# Fitting a minibinder to an AA1-like domain

The surface this binder covers is mostly loops, with a short helical stretch, a few strand residues and the tail of the chain. It mixes exposed prolines and other hydrophobic side chains with charged groups, and belongs to an AA1-like domain-containing protein from Tuberaceae.

Target sequence: MYLPHHFSLLAILLLFQTISTTARCTINYNTSFTLTTYNSLTPTLNDLQPYLSRPPHSQLTISPAARPSPVSVTPFFYNGGIYRFADGSSDVEQGYLFKKPGGPNTGYAFRFGCRVPPGAITGRFEIGCNERGRHILSLNGELEWQTCGGGHHGEWTINRGVNDGVCAAADVRFWVDYIRPL

Starting minibinder, 74 residues: MKYLEEGEIVTVGGQTLAVAYPIDKDADEDDLIEEAIELVKEKNPDLKVVAVLISRAKNPYILAVLRNKGEKEQ

Every structure and binding change here comes from computationally assessing predicted interfaces, not from measurement. Each round mutates the incumbent, the best design so far, and only improvements are kept. Target residues are labelled as such, and all others are the binder's.

## Round 1: L53F and Y61K

Leu53, in strand 3, rests against target Thr34, Asp177 and Ile179. Tyr61, in strand 4, meets target Gln49, Pro68 and Val73. Predicted binding deteriorates sharply versus the incumbent. No reliable pose emerges, so crowding at 53 and the missing ring at 61 are only possible causes.

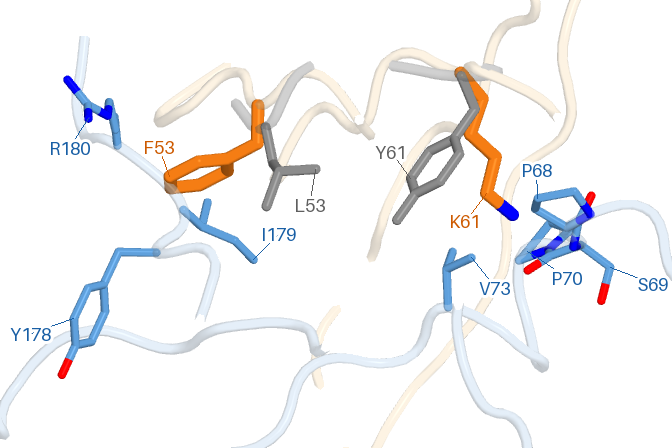
L53F and Y61K overlaid on the earlier pose near target Pro68, Val73 and Ile179, with old side chains gray, new ones orange and target residues blue. Here and below, any dashes link polar atoms that lie close in one sampled model; the text goes by what most predictions agree on, which may be fewer bonds.

## Round 2: I23T and S55K

Loop residue Ile23 has no stable contact, while Ser55 in strand 3 hydrogen-bonds to target Gln49. The variant is predicted to engage about as strongly as the incumbent. Lys55 adds hydrogen bonds and a salt bridge to target Asp177, perhaps offset by the cost of immobilizing and desolvating lysine.

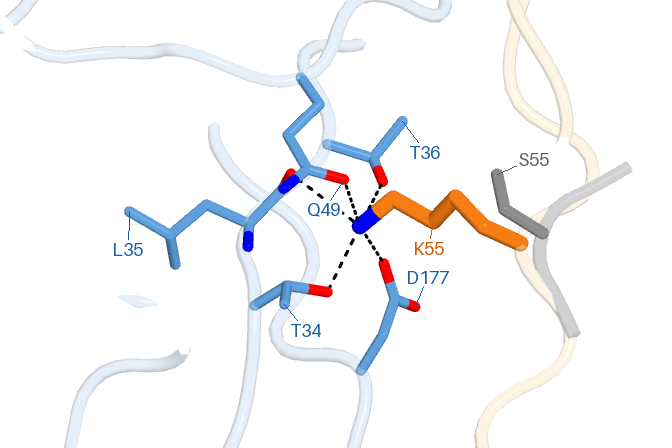
S55K with target Thr34, Thr36, Gln49 and Asp177.

## Round 3: Y21F and K58I

Tyr21, in strand 2, touches target Arg67 and hydrogen-bonds to the backbone of target Pro68. Loop residue Lys58 contacts target Thr44, Asp47 and Leu48. In a word, the prediction is worse. The pose shifts, Phe21 disengages, and Ile58 retains only target Leu48. Lost hydrogen bonding at either position could be responsible.

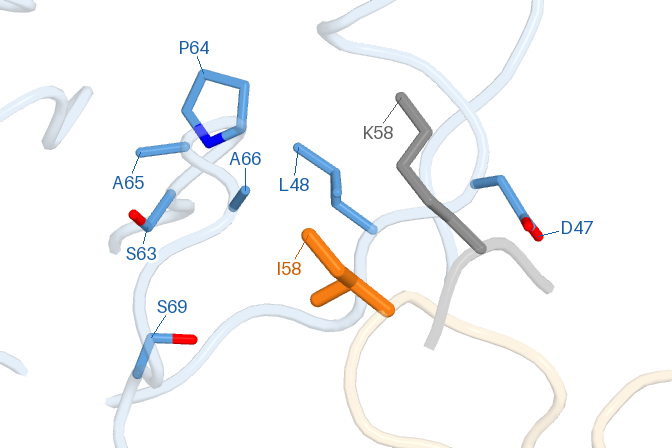
K58I with target Asp47, Leu48 and Pro64.

## Round 4: Y21W and V49Y

Tyr21 lies by target Arg67 and Pro68, and Val49 in strand 3 touches target Leu182. The short version: much worse predicted binding. Both larger rings keep those partners, though Val12 loses target Thr74. The contacts don't explain so large a drop.

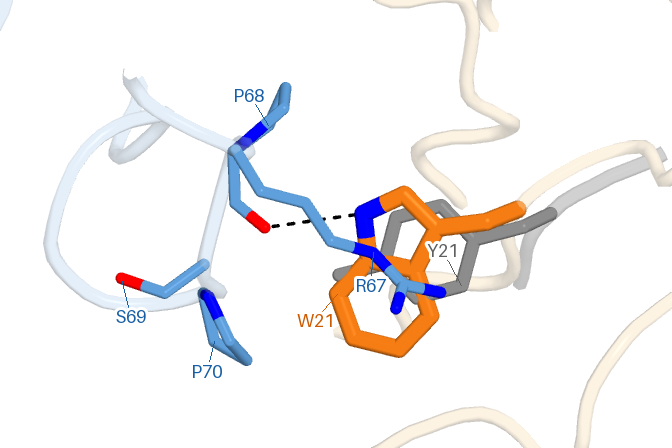
Y21W with target Arg67 and Pro68.

## Round 5: V52Y, S55D and L63F

Val52 in strand 3 pairs backbones with target Arg180, Ser55 bonds to target Gln49, and Leu63 in strand 4 meets target Pro75 and Ile179. In summary, a large predicted setback. The binder docks differently, with Tyr52 beside target Val71 and Asp55 salt-bridged to target Arg180. The added bulk may not fit the original arrangement.

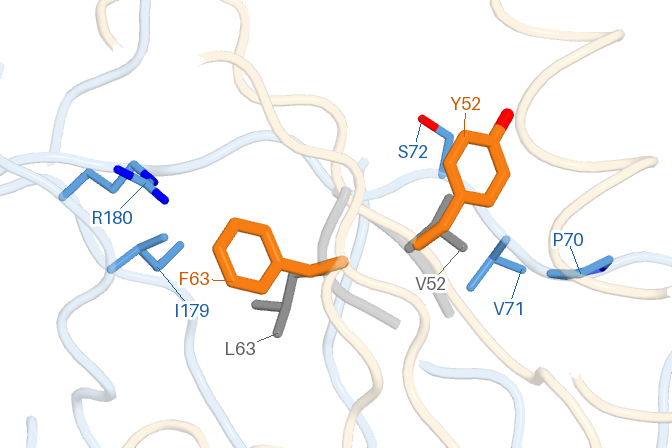
V52Y and L63F near target Val71, Ile179 and Arg180, with the old binder overlaid on the new pose.

## Round 6: L17Y, S55P and Y61R

Leu17, in strand 2, grazes target Thr74 and Pro75, while Ser55 and Tyr61 share target Gln49. Modelled binding falls far below the incumbent's. Tyr17 settles against target Pro75, but the hydrogen bonds from positions 21, 55 and 59 disappear. Proline may disturb strand 3, and Arg61 brings charge against the nonpolar target Pro68 and Val73.

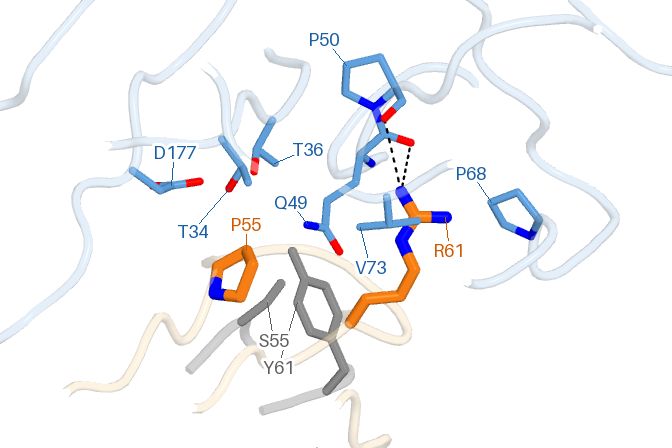
Y61R and S55P with target Gln49, Pro68 and Val73.

## Round 7: Q15K, I37S and Y61F

Gln15 in strand 2 leans on target Phe85, Ile37 in the helix brushes target Leu182, and Tyr61 covers target Gln49, Pro68 and Val73. This variant is expected to engage less strongly than the incumbent. The pose shifts, Lys15 and Ser37 make no lasting contact, and Phe61 loses target Val73. Any of these losses might contribute.

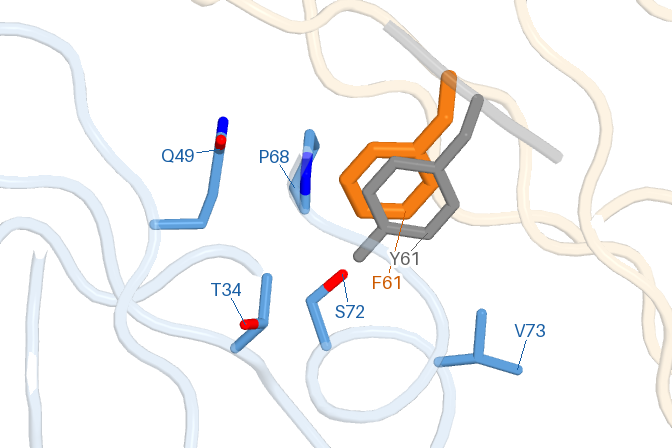
Y61F with target Gln49, Pro68 and Val73.

## Round 8: V12L and I37K

Val12, in strand 1, sits against target Thr74, and Ile37 just reaches target Leu182. My word for this prediction is neutral. Leu12 switches to target Val71 and Lys37 stays peripheral, suggesting an even trade.

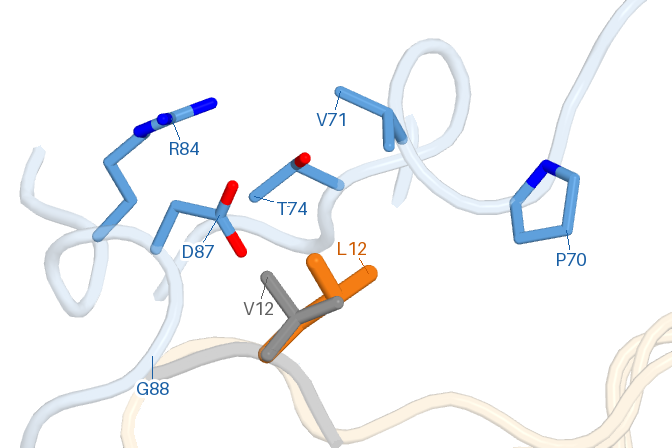
V12L with target Val71 and Thr74.

## Round 9: V49R and N59M

Val49 touches target Leu182. Loop residue Asn59 meets target Pro68 and hydrogen-bonds to the backbone of target Ala66. In short, expect far weaker binding. The pose is too uncertain to read, but charge beside a leucine and the loss of a bonding amide are plausible costs.

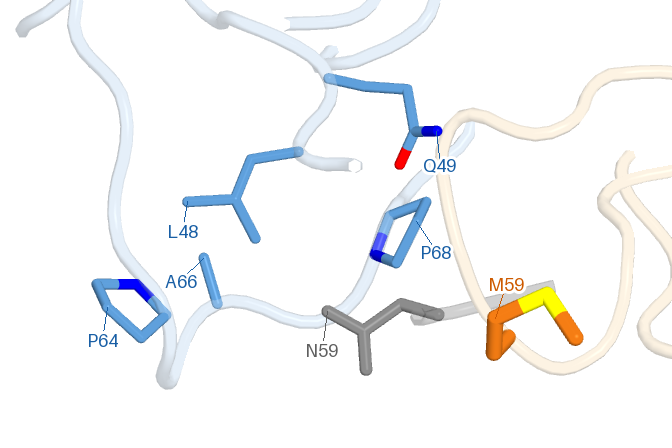
N59M overlaid on the earlier pose near target Ala66 and Pro68.

## Round 10: E6D and L17Y

Loop residue Glu6 has no regular partner, and Leu17 skims target Thr74 and Pro75. The summary is a predicted improvement, and both mutations carry forward.

Asp6 takes over Glu5's salt bridge to target Arg67, Tyr17 lies against target Pro75, and Val19 gains target Val73. Aromatic rings often pack well against proline, which may help here. L17Y also appears in round 6, where its companions may mask a benefit, but neither round isolates it.

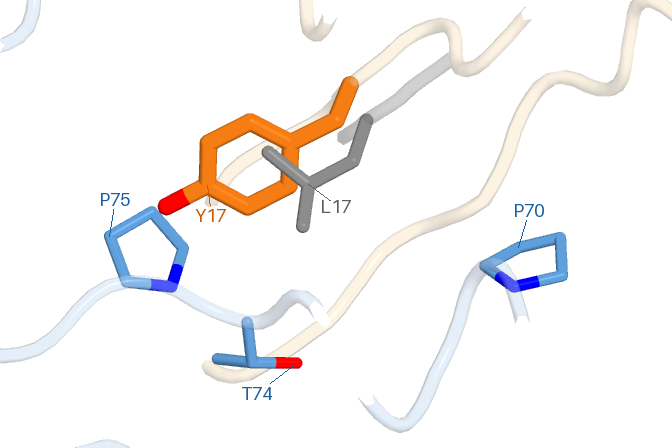
L17Y with target Pro70, Thr74 and Pro75.

## Round 11: G13P and K58D

Loop residues Gly13 and Lys58 form backbone hydrogen bonds with target Ser89 and Asp47, respectively. Computed binding deteriorates greatly, and no trustworthy pose remains. Proline may restrict the loop too much, while Asp58 could repel target Asp47.

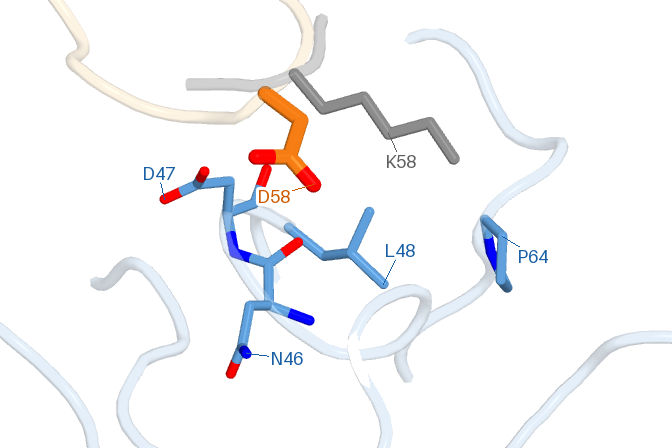
K58D overlaid on the earlier pose near target Asp47 and Leu48.

## Round 12: V12S, T16K and V50T

Val12 now touches target Thr74 and Phe85, Thr16 in strand 2 has no stable contact, and Val50 in strand 3 pairs backbones with target Leu182. The variant is predicted to engage more strongly and becomes the incumbent.

Ser12 hydrogen-bonds to target Thr74 and the backbone of target Ala86 and Gly88, while Thr11 gains a backbone bond to target Ser89. Lys16 stays free and Thr50 preserves its pairing. A small hydroxyl plausibly suits this exposed backbone, though the credit cannot be divided.

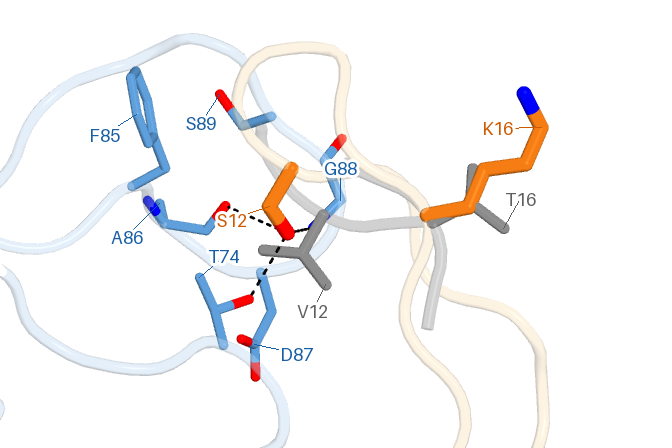
V12S and T16K with target Thr74, Ala86, Gly88 and Ser89.

## Round 13: G13E, A57V and N59D

Gly13 bonds to target Ser89, loop residue Ala57 touches target Asp47, and Asn59 now only brushes the area around target Arg67. The predicted result, in one word, is worse. Val57 keeps its partner and Asp59 salt-bridges to target Arg67, but the pose shifts and the bonds to target Ser89 vanish. Losing glycine may outweigh the new charge pair.

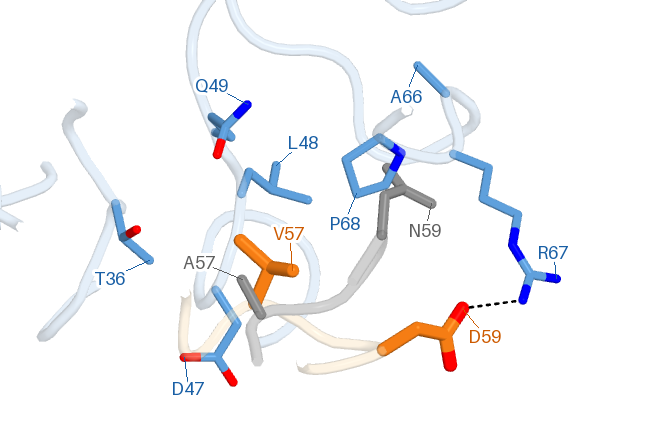
A57V and N59D with target Asp47 and Arg67.

## Round 14: I37L and Y61G

Ile37 is at the fringe of target Leu182, and Tyr61 rests on target Gln49. Briefly, modelled binding is much worse. Leu37 remains marginal, while Gly61 makes no persistent contact. Glycine probably leaves a gap and may loosen strand 4.

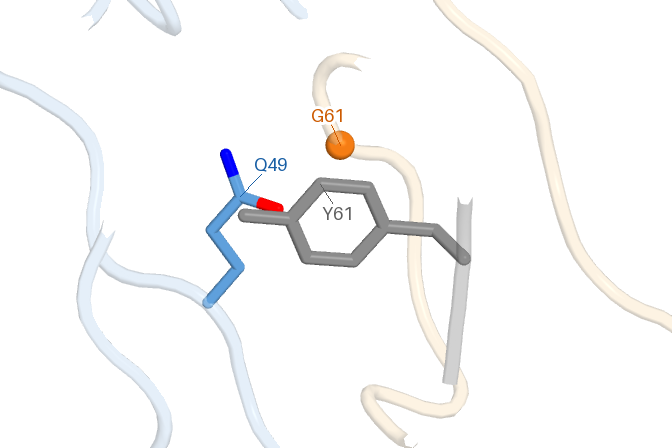
Y61G beside target Gln49, with the old binder overlaid on the new pose.

## Round 15: Y21F, L53H and L63F

Tyr21 meets target Pro68, while Leu53 and Leu63 both press against target Ile179 and nearby residues. Overall, a major computed setback. Phe21 moves to target Arg67, and His53 and Phe63 keep their partners, with His53 adding a hydrogen bond to target Thr34. Elsewhere, Thr11 loses target Ser89 and Ser12 loses target Thr74, so the new rings may subtly unseat the sheet.

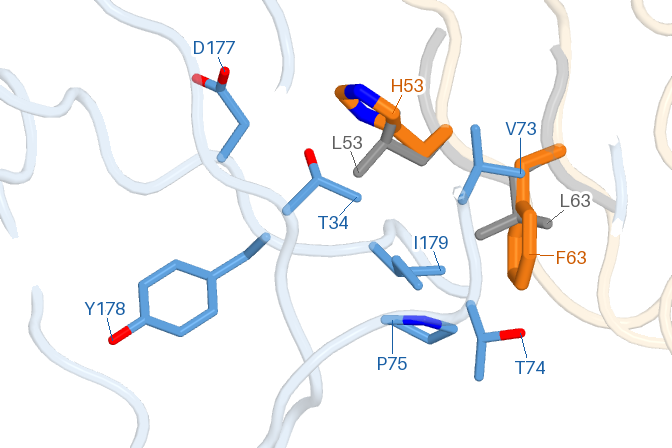
L53H and L63F with target Thr34, Pro75 and Ile179.

## Round 16: S12V, G13M and T50V

Ser12 bonds to target Thr74, Ala86 and Gly88, Gly13 to target Ser89, and Thr50 to target Leu182. The variant engages less strongly than the incumbent in the prediction. Val50 keeps its bond, but Val12 and Met13 exchange theirs for packing against target Phe85. That seems a poor trade, although the reversions and G13M cannot be separated.

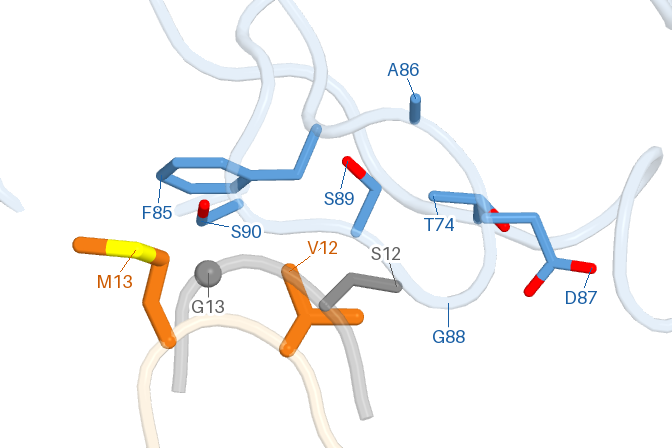
S12V and G13M with target Thr74, Phe85 and Ser89.

## Round 17: P22F and I37K

Loop residue Pro22 has no consistent contact, and Ile37 grazes target Leu182. Summed up in a word, the prediction is better, so both mutations join the incumbent.

Neither new side chain gains a partner. Glu5 regains target Arg67 and Tyr21 its hydrogen bond to target Pro68, while Thr11 and Ser12 lose hydrogen bonds. Since I37K is part of a neutral pair in round 8, Phe22 may be helping by repositioning its neighbor Tyr21, but the contacts give no clear explanation.

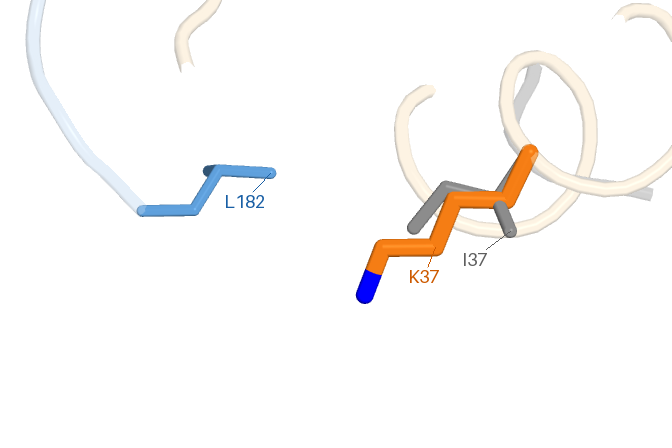
I37K with target Leu182.

## Round 18: V10M and G14T

Val10, in strand 1, lies against target Pro70 and Val71, and loop residue Gly14 lightly touches target Ser90. The short version: likely no change in predicted binding. Met10 keeps only target Val71, Thr14 finds no partner, and Ser12 loses target Thr74. Tyr21 picks up target Pro70, perhaps compensating.

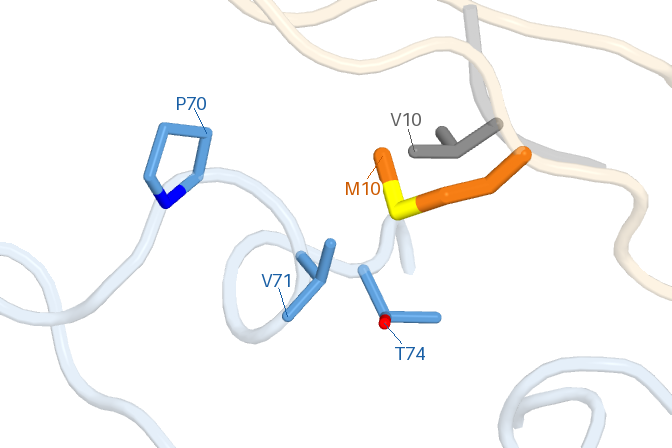
V10M with target Pro70, Val71 and Thr74.

## The final design

The best design comes from round 17 and carries E6D, V12S, T16K, L17Y, P22F, I37K and V50T. It is predicted to bind far better than the start, with a confidently modelled interface.

Final sequence: MKYLEDGEIVTSGGQKYAVAYFIDKDADEDDLIEEAKELVKEKNPDLKVTAVLISRAKNPYILAVLRNKGEKEQ

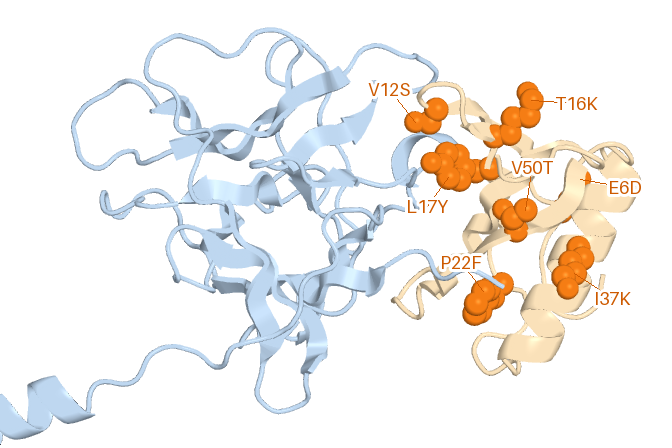
The final complex, with the target pale blue, the binder pale orange and side chains that differ from the start as orange spheres.

## What this target wants

The predictions favor backbone hydrogen bonds surrounded by close-fitting hydrophobic side chains. Thr50 and Val52 pair with the target's tail, Gly13 with target Ser89, and Lys58 with target Asp47. Leu53, Leu63 and Val65 supply aliphatic packing around target Ile179, as do Ile33 and Val49 at target Leu182, and Val10 and Val19 at target Pro70.

They also favor tyrosines at 17, 21 and 61 along the target's proline-rich stretch, a small polar residue at 12, and an acidic side chain within reach of target Arg67.

Every variant that replaces Gly13, Tyr21, Lys58, Asn59 or Tyr61 is predicted to bind worse, as is every one with a ring at 49, 52, 53 or 63 or arginine at 49. These mutations always come with others, so individual blame is uncertain, but they are the first to avoid, even when they offer a new salt bridge or hydrogen bond.